# Editing a minibinder against a Cysteiniphilum sulfurtransferase

Target, a sulfurtransferase from Cysteiniphilum (possibly one domain of it): MVGLPQWLNDKLPTTISYITATTEYFTATLTNGCFCDKEHILNNLDSKSAIVFDARSPARFSAQEPEARDNLNSGHIPQSINMHYASVLDQGCFKSKETLAAMFATYAPNLQQPLIFTCGSGVTACILAAAAKIVGYRNISVYDGSWSEWGNKKLQLPFCQQNHILCDASPK

Starting binder, 68 residues: DFDELKEFLEKLKEAVEKGNFKAVIEMIIEFDDELEKEDEDEDDPDKRSERRKVFLDIIKLLAKLPSD

This is the structural model for those sequences.
């Protein structure tokens, strides 16, 4: 008899099957699989399970340029990485899959790494999300509230104005 | 505005069908500027749900473009 019997392989632990089904159930009930809410972003600050990419210009990300709307803080979501949407484009087309893969692999070498994309209003984050989908990342979502929500002074959400991963959150 | 989102998506699909990929990206950037001006209405869950449907279609459309 070579290796494990097939009937034993077919009876993989029920715990594994239950965990898989439970994960898919929670995903279906909490999100549509492509978008997340500010609560998911807030929880991610603690869990660090996803890498957040910000598609805005470096000037807005680093608070070198104030937001045009007075009700918004200047800065970015703590721990997020600035990847301006233009950086994935060459003359209005996406860069090659090979180049895009190298760009994302700097931060997320595993294609199973959850990635979250954000920007000012959510729509330029879709450019980055599409680039990640082209590369083959399996867990891609957009925080469509984006800076228009997160930066809203009324919400008093934590934010950073530095390019440090461990910058201090400063409530206003 | 939901009607503006639907109209935008239809214009974007037309640009993709014509193979004008530079116009597709420029349309998205211009639309982003418009959305940022109107973001104070984003507390409405129904409007957010409709925006997400449009954004999902945009992602799918962009992911099928040639990568040259």

The site centred on the target's C119–G122 loop and the helix after it, which carries V123, T124, C126, I127 and A130. Target F35 and D144 lay on one side, L89 to F94 on another, and R60 and R69 at a charged edge. The binder met this surface mainly with helices 2 and 3.

Every structure and outcome here was computed, and none was measured. Each step edited the incumbent, the best design up to that point, and was compared with it.

## The helical face and the loop between the helices

Step 1 combined K22N in helix 2 with F55I in helix 3 and ranked worse. Binder F55 had spread across target F35, G122, V123, C126 and D144, whereas isoleucine reached only F35 and C126. N22 merely grazed target G92, where the lysine had rested. The shorter side chains may have left the site less well covered, though their effects could not be separated. The starting design remained the incumbent.

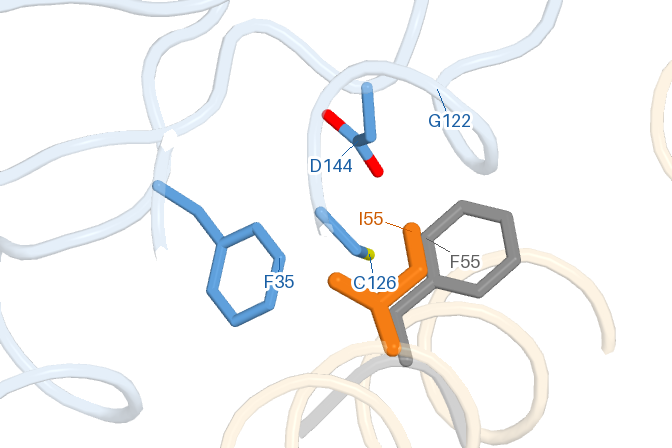
F55I by target F35, G122, C126 and D144, with the old binder laid onto the new pose (old side chain gray, new orange, target residues blue). The close-ups each come from a single predicted structure, whose polar contacts are dashed; the text goes by what most predictions agree on, which may be fewer bonds.

Step 2, E42Y in the loop after helix 2 with K53S in helix 3, brought a predicted gain. Binder E42 had made no lasting contact, but the tyrosine lay against target G145, S148 and E149, and binder D43 gained a salt bridge to target K38. Position 53 stayed off the target. The ring was the likelier contributor, covering new surface and removing a negative charge near an acidic patch, but it was not tested alone. Both edits were carried forward.

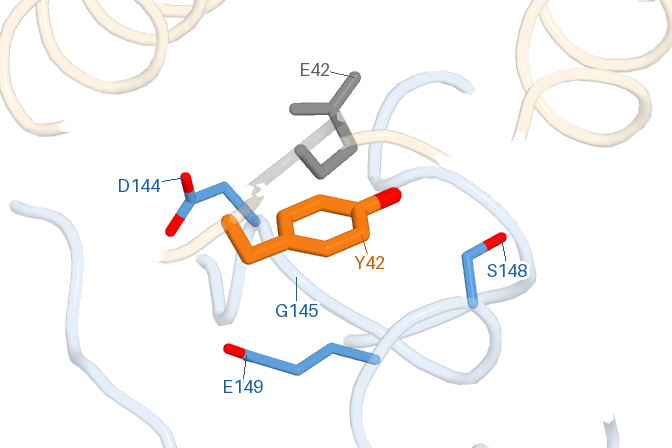
E42Y beside target D144, G145, S148 and E149.

Step 3 placed R48H and L62F in helix 3, and the design ranked far worse. Binder R48 had formed salt bridges with target D144 and E149; histidine, shorter and mostly uncharged, only brushed D144. F62 kept the leucine's contacts with target F94, I127 and A130 but lost C126. Binder D68 also lost its backbone hydrogen bond to target F94. Missing charge pairs, an awkwardly large ring or both could have been responsible.

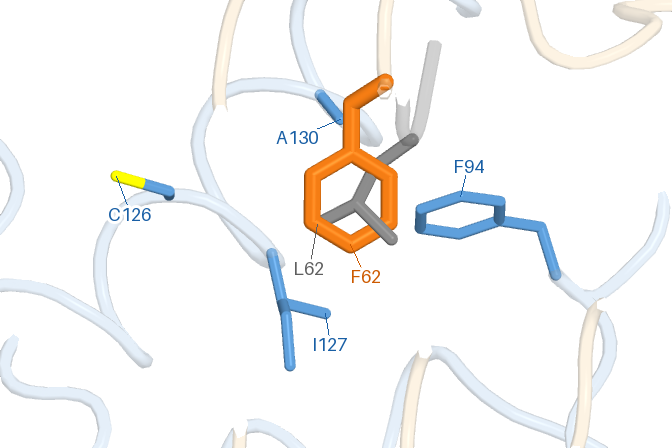
L62F among target F94, C126, I127 and A130.

Step 4 made R52M and L62A, also in helix 3, for a large predicted loss and a different pose. Binder R52 had paired with target D144 and hydrogen-bonded to the backbone of target C36. Methionine could do neither, although it lay against target F35, G122, V123 and D144. A62 gave up the leucine's hydrophobic contacts. The arginine may have helped fix the binder's orientation, but the two edits were confounded.

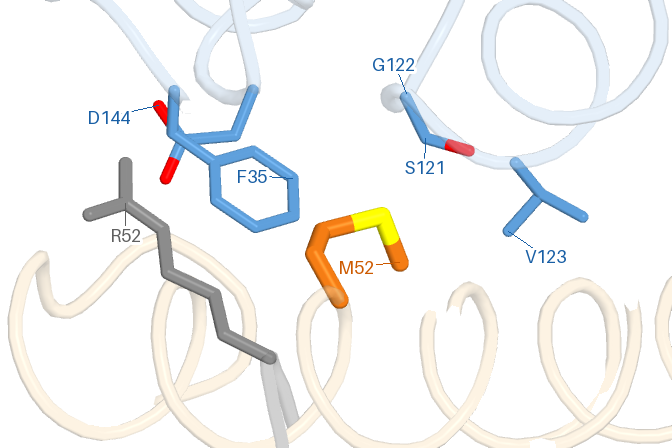
R52M near target F35, S121, G122, V123 and D144, with the old binder laid onto the new pose.

## Helix 2 and the loop that follows it

In step 5, the single edit I28F in helix 2 was predicted to bind worse. Phenylalanine touched the same target residues as isoleucine, V123, T124 and I127, so its bulk reached nothing new. Meanwhile binder D32 lost its hydrogen bond to the backbone of target S121. The ring may have nudged the helix enough to disturb that polar contact a turn away.

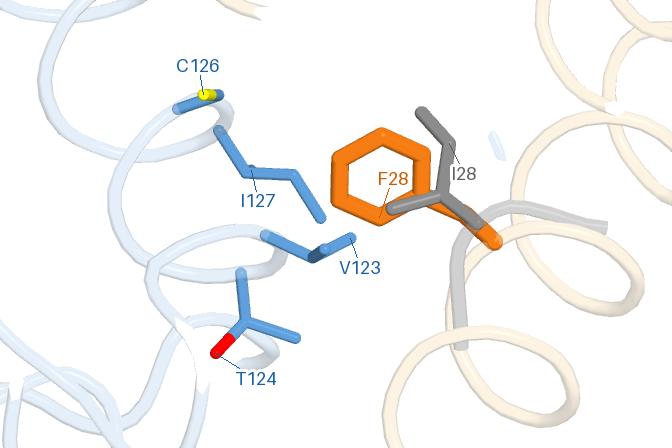
I28F against target V123, T124, C126 and I127.

Step 6 paired K22E in helix 2 with E38P in the following loop and ranked worse. Both new residues made closer contact than the old ones, E22 with target Q91 and G92 and P38 with target R69. Elsewhere, binder D32 lost its bond to the target S121 backbone, binder F31 left target V123, and binder D39 no longer lay against R69. Proline's restricted backbone may have reshaped the loop, though the charge reversal could also have mattered.

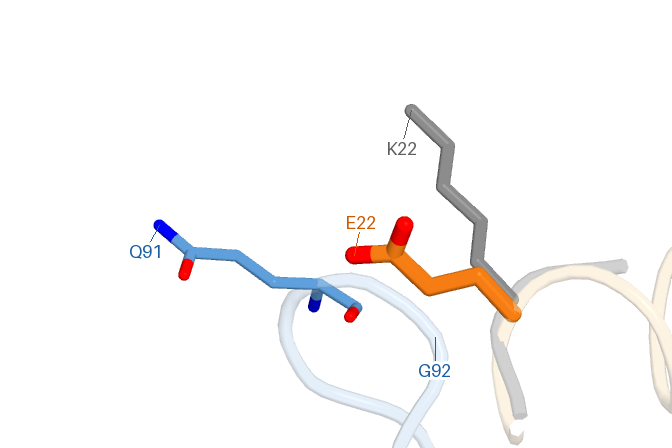
K22E next to target Q91 and G92.

Step 7, Y42P in that loop with R52Y in helix 3, was predicted to bind far worse. Proline kept only target E149 from the patch that Y42 had covered. Y52 touched only target F35, without the arginine's salt bridge to D144 or its bond to the C36 backbone. Both replacements for R52 had thus removed its charge and accompanied a large loss, which suggested a role for the arginine without isolating it.

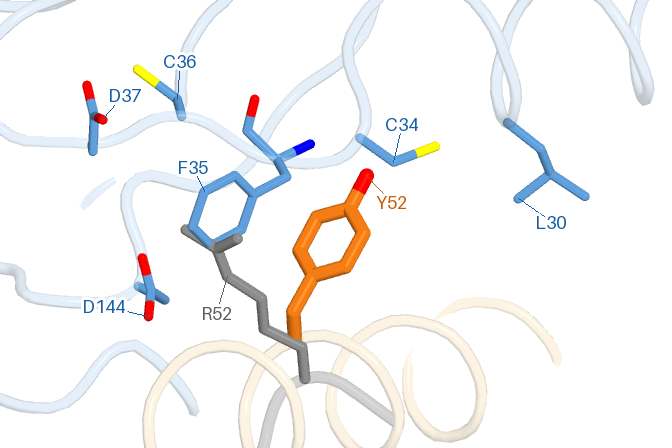
R52Y near target C34, F35, C36, D37 and D144.

## Facing the target's G120–T124 backbone

Step 8 tested D32E alone in helix 2, and it ranked better. The aspartate had hydrogen-bonded to the side chain and backbone of target S121. Glutamate, longer by one methylene, kept those bonds and also reached the backbone of target G120, V123 and T124. Backbone NH groups where a loop turns into a helix often cradle an anion, and the extra length probably seated the carboxylate in such a pocket. E32 joined the incumbent.

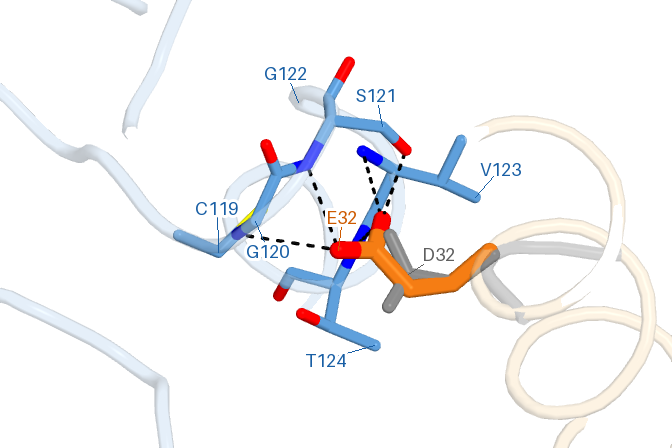
D32E at the target segment from C119 to T124.

Step 9 combined E32H with L56V and I59V in helix 3, and the predicted loss was large. H32 still touched target S121, V123 and T124 but made none of the glutamate's hydrogen bonds. V56 stayed on target F35, while V59 kept target C126 and exchanged A129 and A130 for L30. Removing the carboxylate seemed the strongest explanation, although the smaller valines may have contributed.

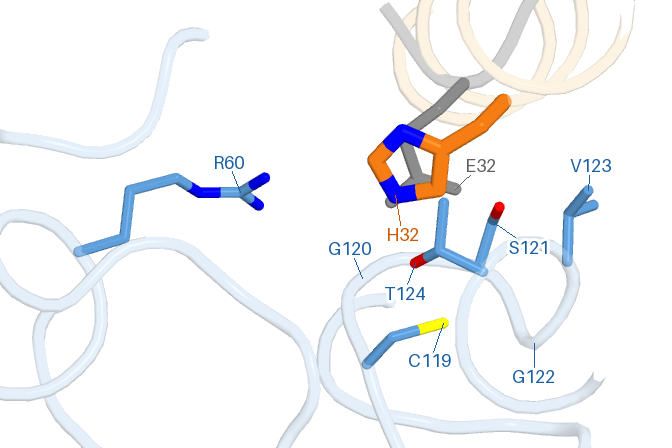
E32H with target R60 and the segment from C119 to T124.

## Helix 3 and the C-terminal tail

Step 10 made K60E and L62A in helix 3 and L65I in the tail; the result was predicted to bind better. Binder K60 had lacked a stable partner, whereas E60 formed a salt bridge with target K133. A62 retained only faint contact with the leucine's patch. I65 added target C93 to the F94 contact that L65 had made, and binder P66 gained contact with C93 and a backbone hydrogen bond to F94.

The new charge pair and closer tail may have outweighed the lost packing, but no edit could be credited alone. L62A had also appeared in step 4, so that loss now pointed more toward R52M. All three edits were carried forward.

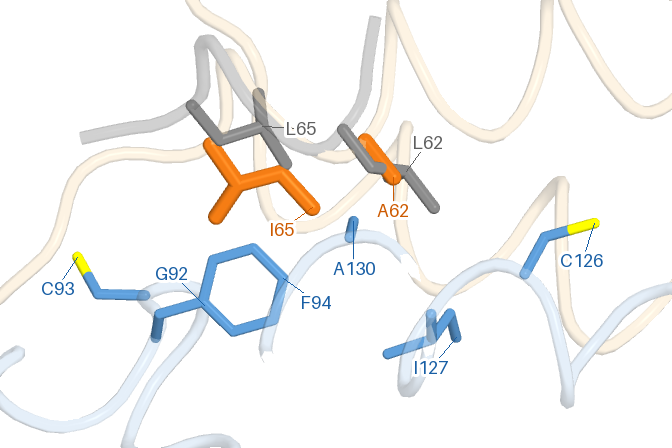
L62A and L65I near target C93, F94, C126, I127 and A130.

Step 11, S67H in the tail, left the ranking about the same. Serine had only skimmed target F94, K95, K97 and I134, while histidine settled against F94 and I134. This added contact at the rim brought no evident benefit, and the incumbent kept S67.

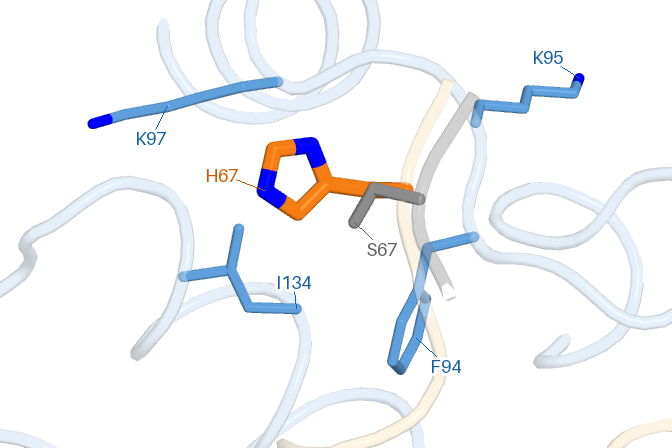
S67H beside target F94, K95, K97 and I134.

Step 12 introduced L56G in helix 3, with essentially no predicted change. Leucine had rested on target T31 and F35, and glycine scarcely reached F35. That packing was apparently dispensable, even though glycine also tends to destabilise helices. L56 stayed.

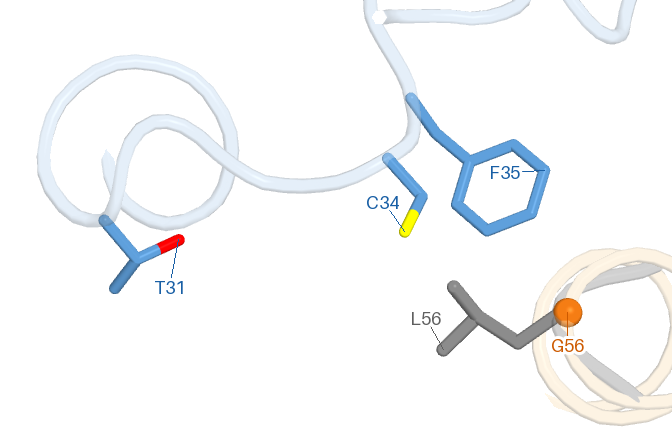
L56G near target T31, C34 and F35.

With D68Q at the C-terminus, step 13 ranked about level with the incumbent. Binder D68 had sat near the like charge of target D90. Glutamine removed that repulsion, hydrogen-bonded to the D90 backbone, touched target C93 and K95, and kept the backbone bond to F94. The improved-looking contacts did not explain the flat result, and the edit was not kept.

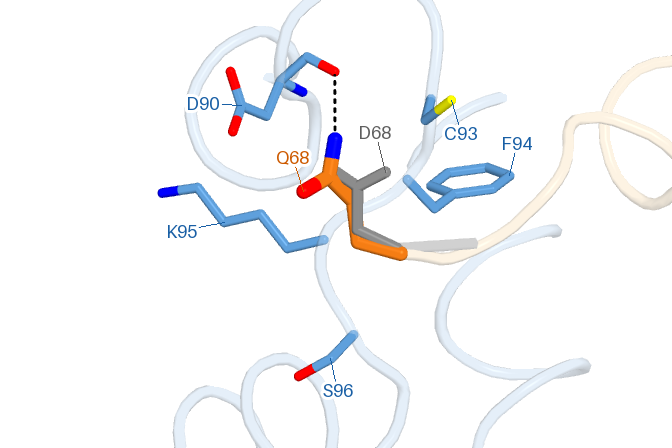
D68Q beside target D90, C93, F94, K95 and S96.

## Around target F35, S121 and V123

Step 14 combined K18N in helix 1 with F55K in helix 3 and was predicted to bind about as well as the incumbent. Position 18 was off the interface before and after. K55 lost the ring's contacts with target V123 and D144 but kept F35, G122 and C126. It also hydrogen-bonded to the target S121 backbone, as binder R51 ceased to do so. Neither edit was adopted.

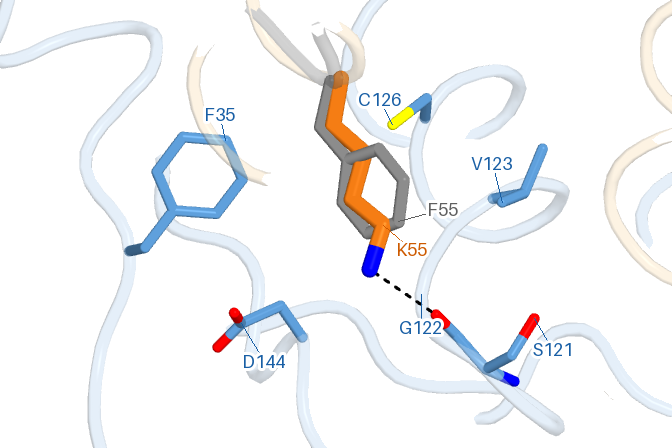
F55K among target F35, S121, G122, V123, C126 and D144.

Step 15 tried F55K alone and again ranked about the same. The lysine made the same contacts, so K18N had evidently not masked a sizeable effect. Its long aliphatic stem probably replaced part of the ring's packing while its amine reached the backbone, something the isoleucine of step 1 could not do. The incumbent retained F55.

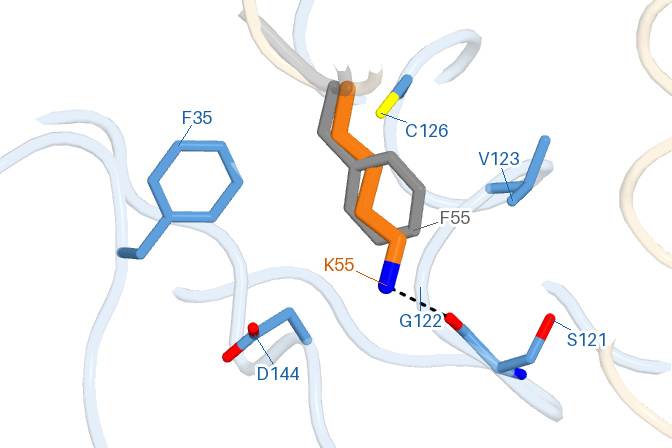
F55K as a single edit, with target F35, S121, G122, V123, C126 and D144.

In step 16, F31R and E32M in helix 2 produced a large predicted loss. Binder F31 had leaned on target V123, but arginine found no lasting partner. M32 touched only target T124 and lost the glutamate's whole hydrogen-bond network. Methionine is similar in length to glutamate, so this result, like step 9, suggested that the pocket needed the carboxylate itself. F31R may have added to the loss.

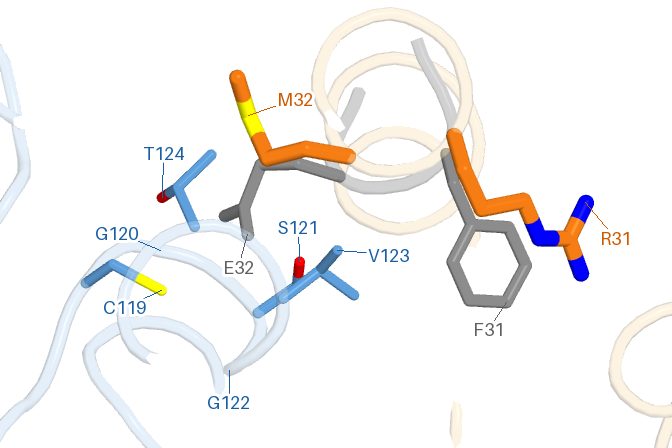
E32M and F31R facing the target segment from C119 to T124.

Step 17 made F21Y in helix 2 with V54I and L56G in helix 3, giving neither a clear predicted gain nor a loss. Y21 reached target C93, where F21 had only grazed G92. Position 54 stayed away from the target, and G56 again surrendered the leucine's packing on target T31 and F35. The result agreed with a tolerant position 56, and the incumbent was unchanged.

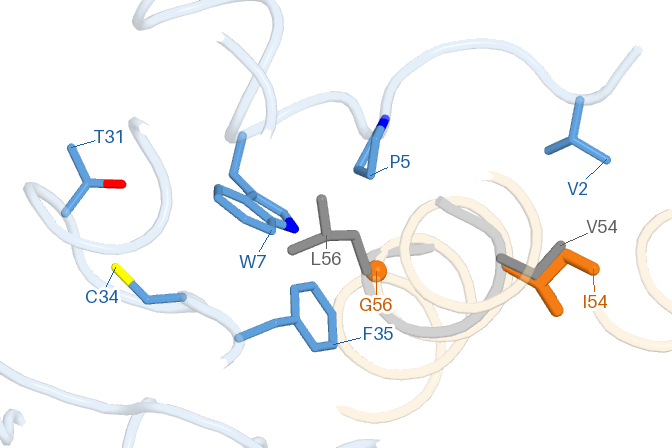
L56G and V54I with target V2, P5, W7, T31, C34 and F35.

## The end of helix 2 and target R60

Step 18, L35I with E36K in helix 2, ranked far worse. I35 sat more closely on target S121 and V123 than the leucine had. However, binder E36 had formed a salt bridge with target R60, and lysine put a like charge there instead. Binder E32 also lost its contact with target G120 and its bond to the S121 side chain. The charge reversal was the likelier cause, though the β-branched isoleucine could have disturbed E32.

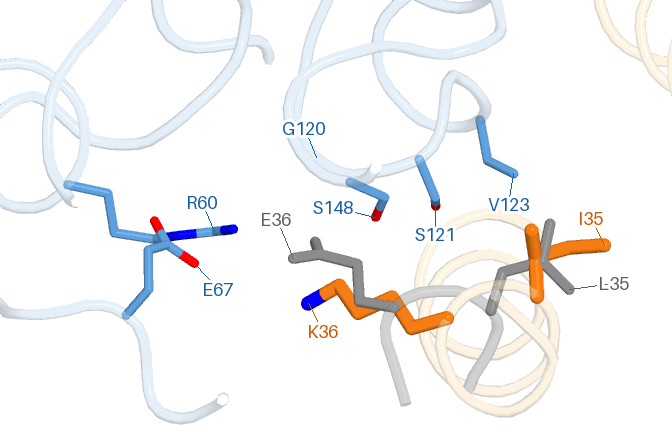
E36K and L35I near target R60, E67, G120, S121, V123 and S148.

## The resulting design

The best design was the incumbent from step 10, carrying D32E, E42Y, K53S, K60E, L62A and L65I. It ranked far better than the start, and its interface was predicted with confidence.

Final sequence: DFDELKEFLEKLKEAVEKGNFKAVIEMIIEFEDELEKEDEDYDDPDKRSERRSVFLDIIELAAKIPSD

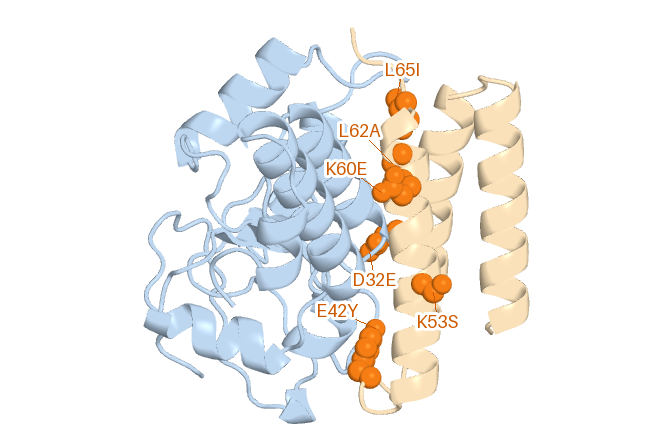
The whole final complex, with the target pale blue, the binder pale orange and the side chains that differ from the start as orange spheres.

## What the target wants

The predictions most clearly favored a glutamate at binder position 32, long enough to engage the target's G120–T124 backbone. Around it they favored hydrophobic cover of target V123, C126 and I127, supplied by binder I28, F31, F55 and I59. Isoleucine was preferred to phenylalanine at 28, while 55 accepted either phenylalanine or lysine.

On evidence from combined edits, they also favored complementary charges: binder E36 against target R60, R48 and R52 against target D144, and E60 against target K133. Binder Y42 over target G145, S148 and E149, and I65 on target C93 and F94, each arrived with a predicted gain.

The changes to avoid were removing the carboxylate at 32, putting a positive charge at 36, replacing the arginines at 48 and 52, and adding bulk at 28. Proline at 38 or 42, phenylalanine at 62 and substitutions at 22 appeared only in combinations that ranked worse. The edits tried at 67 and 68, and glycine at 56, mattered little, so extra contact at the rim was not enough for a predicted gain.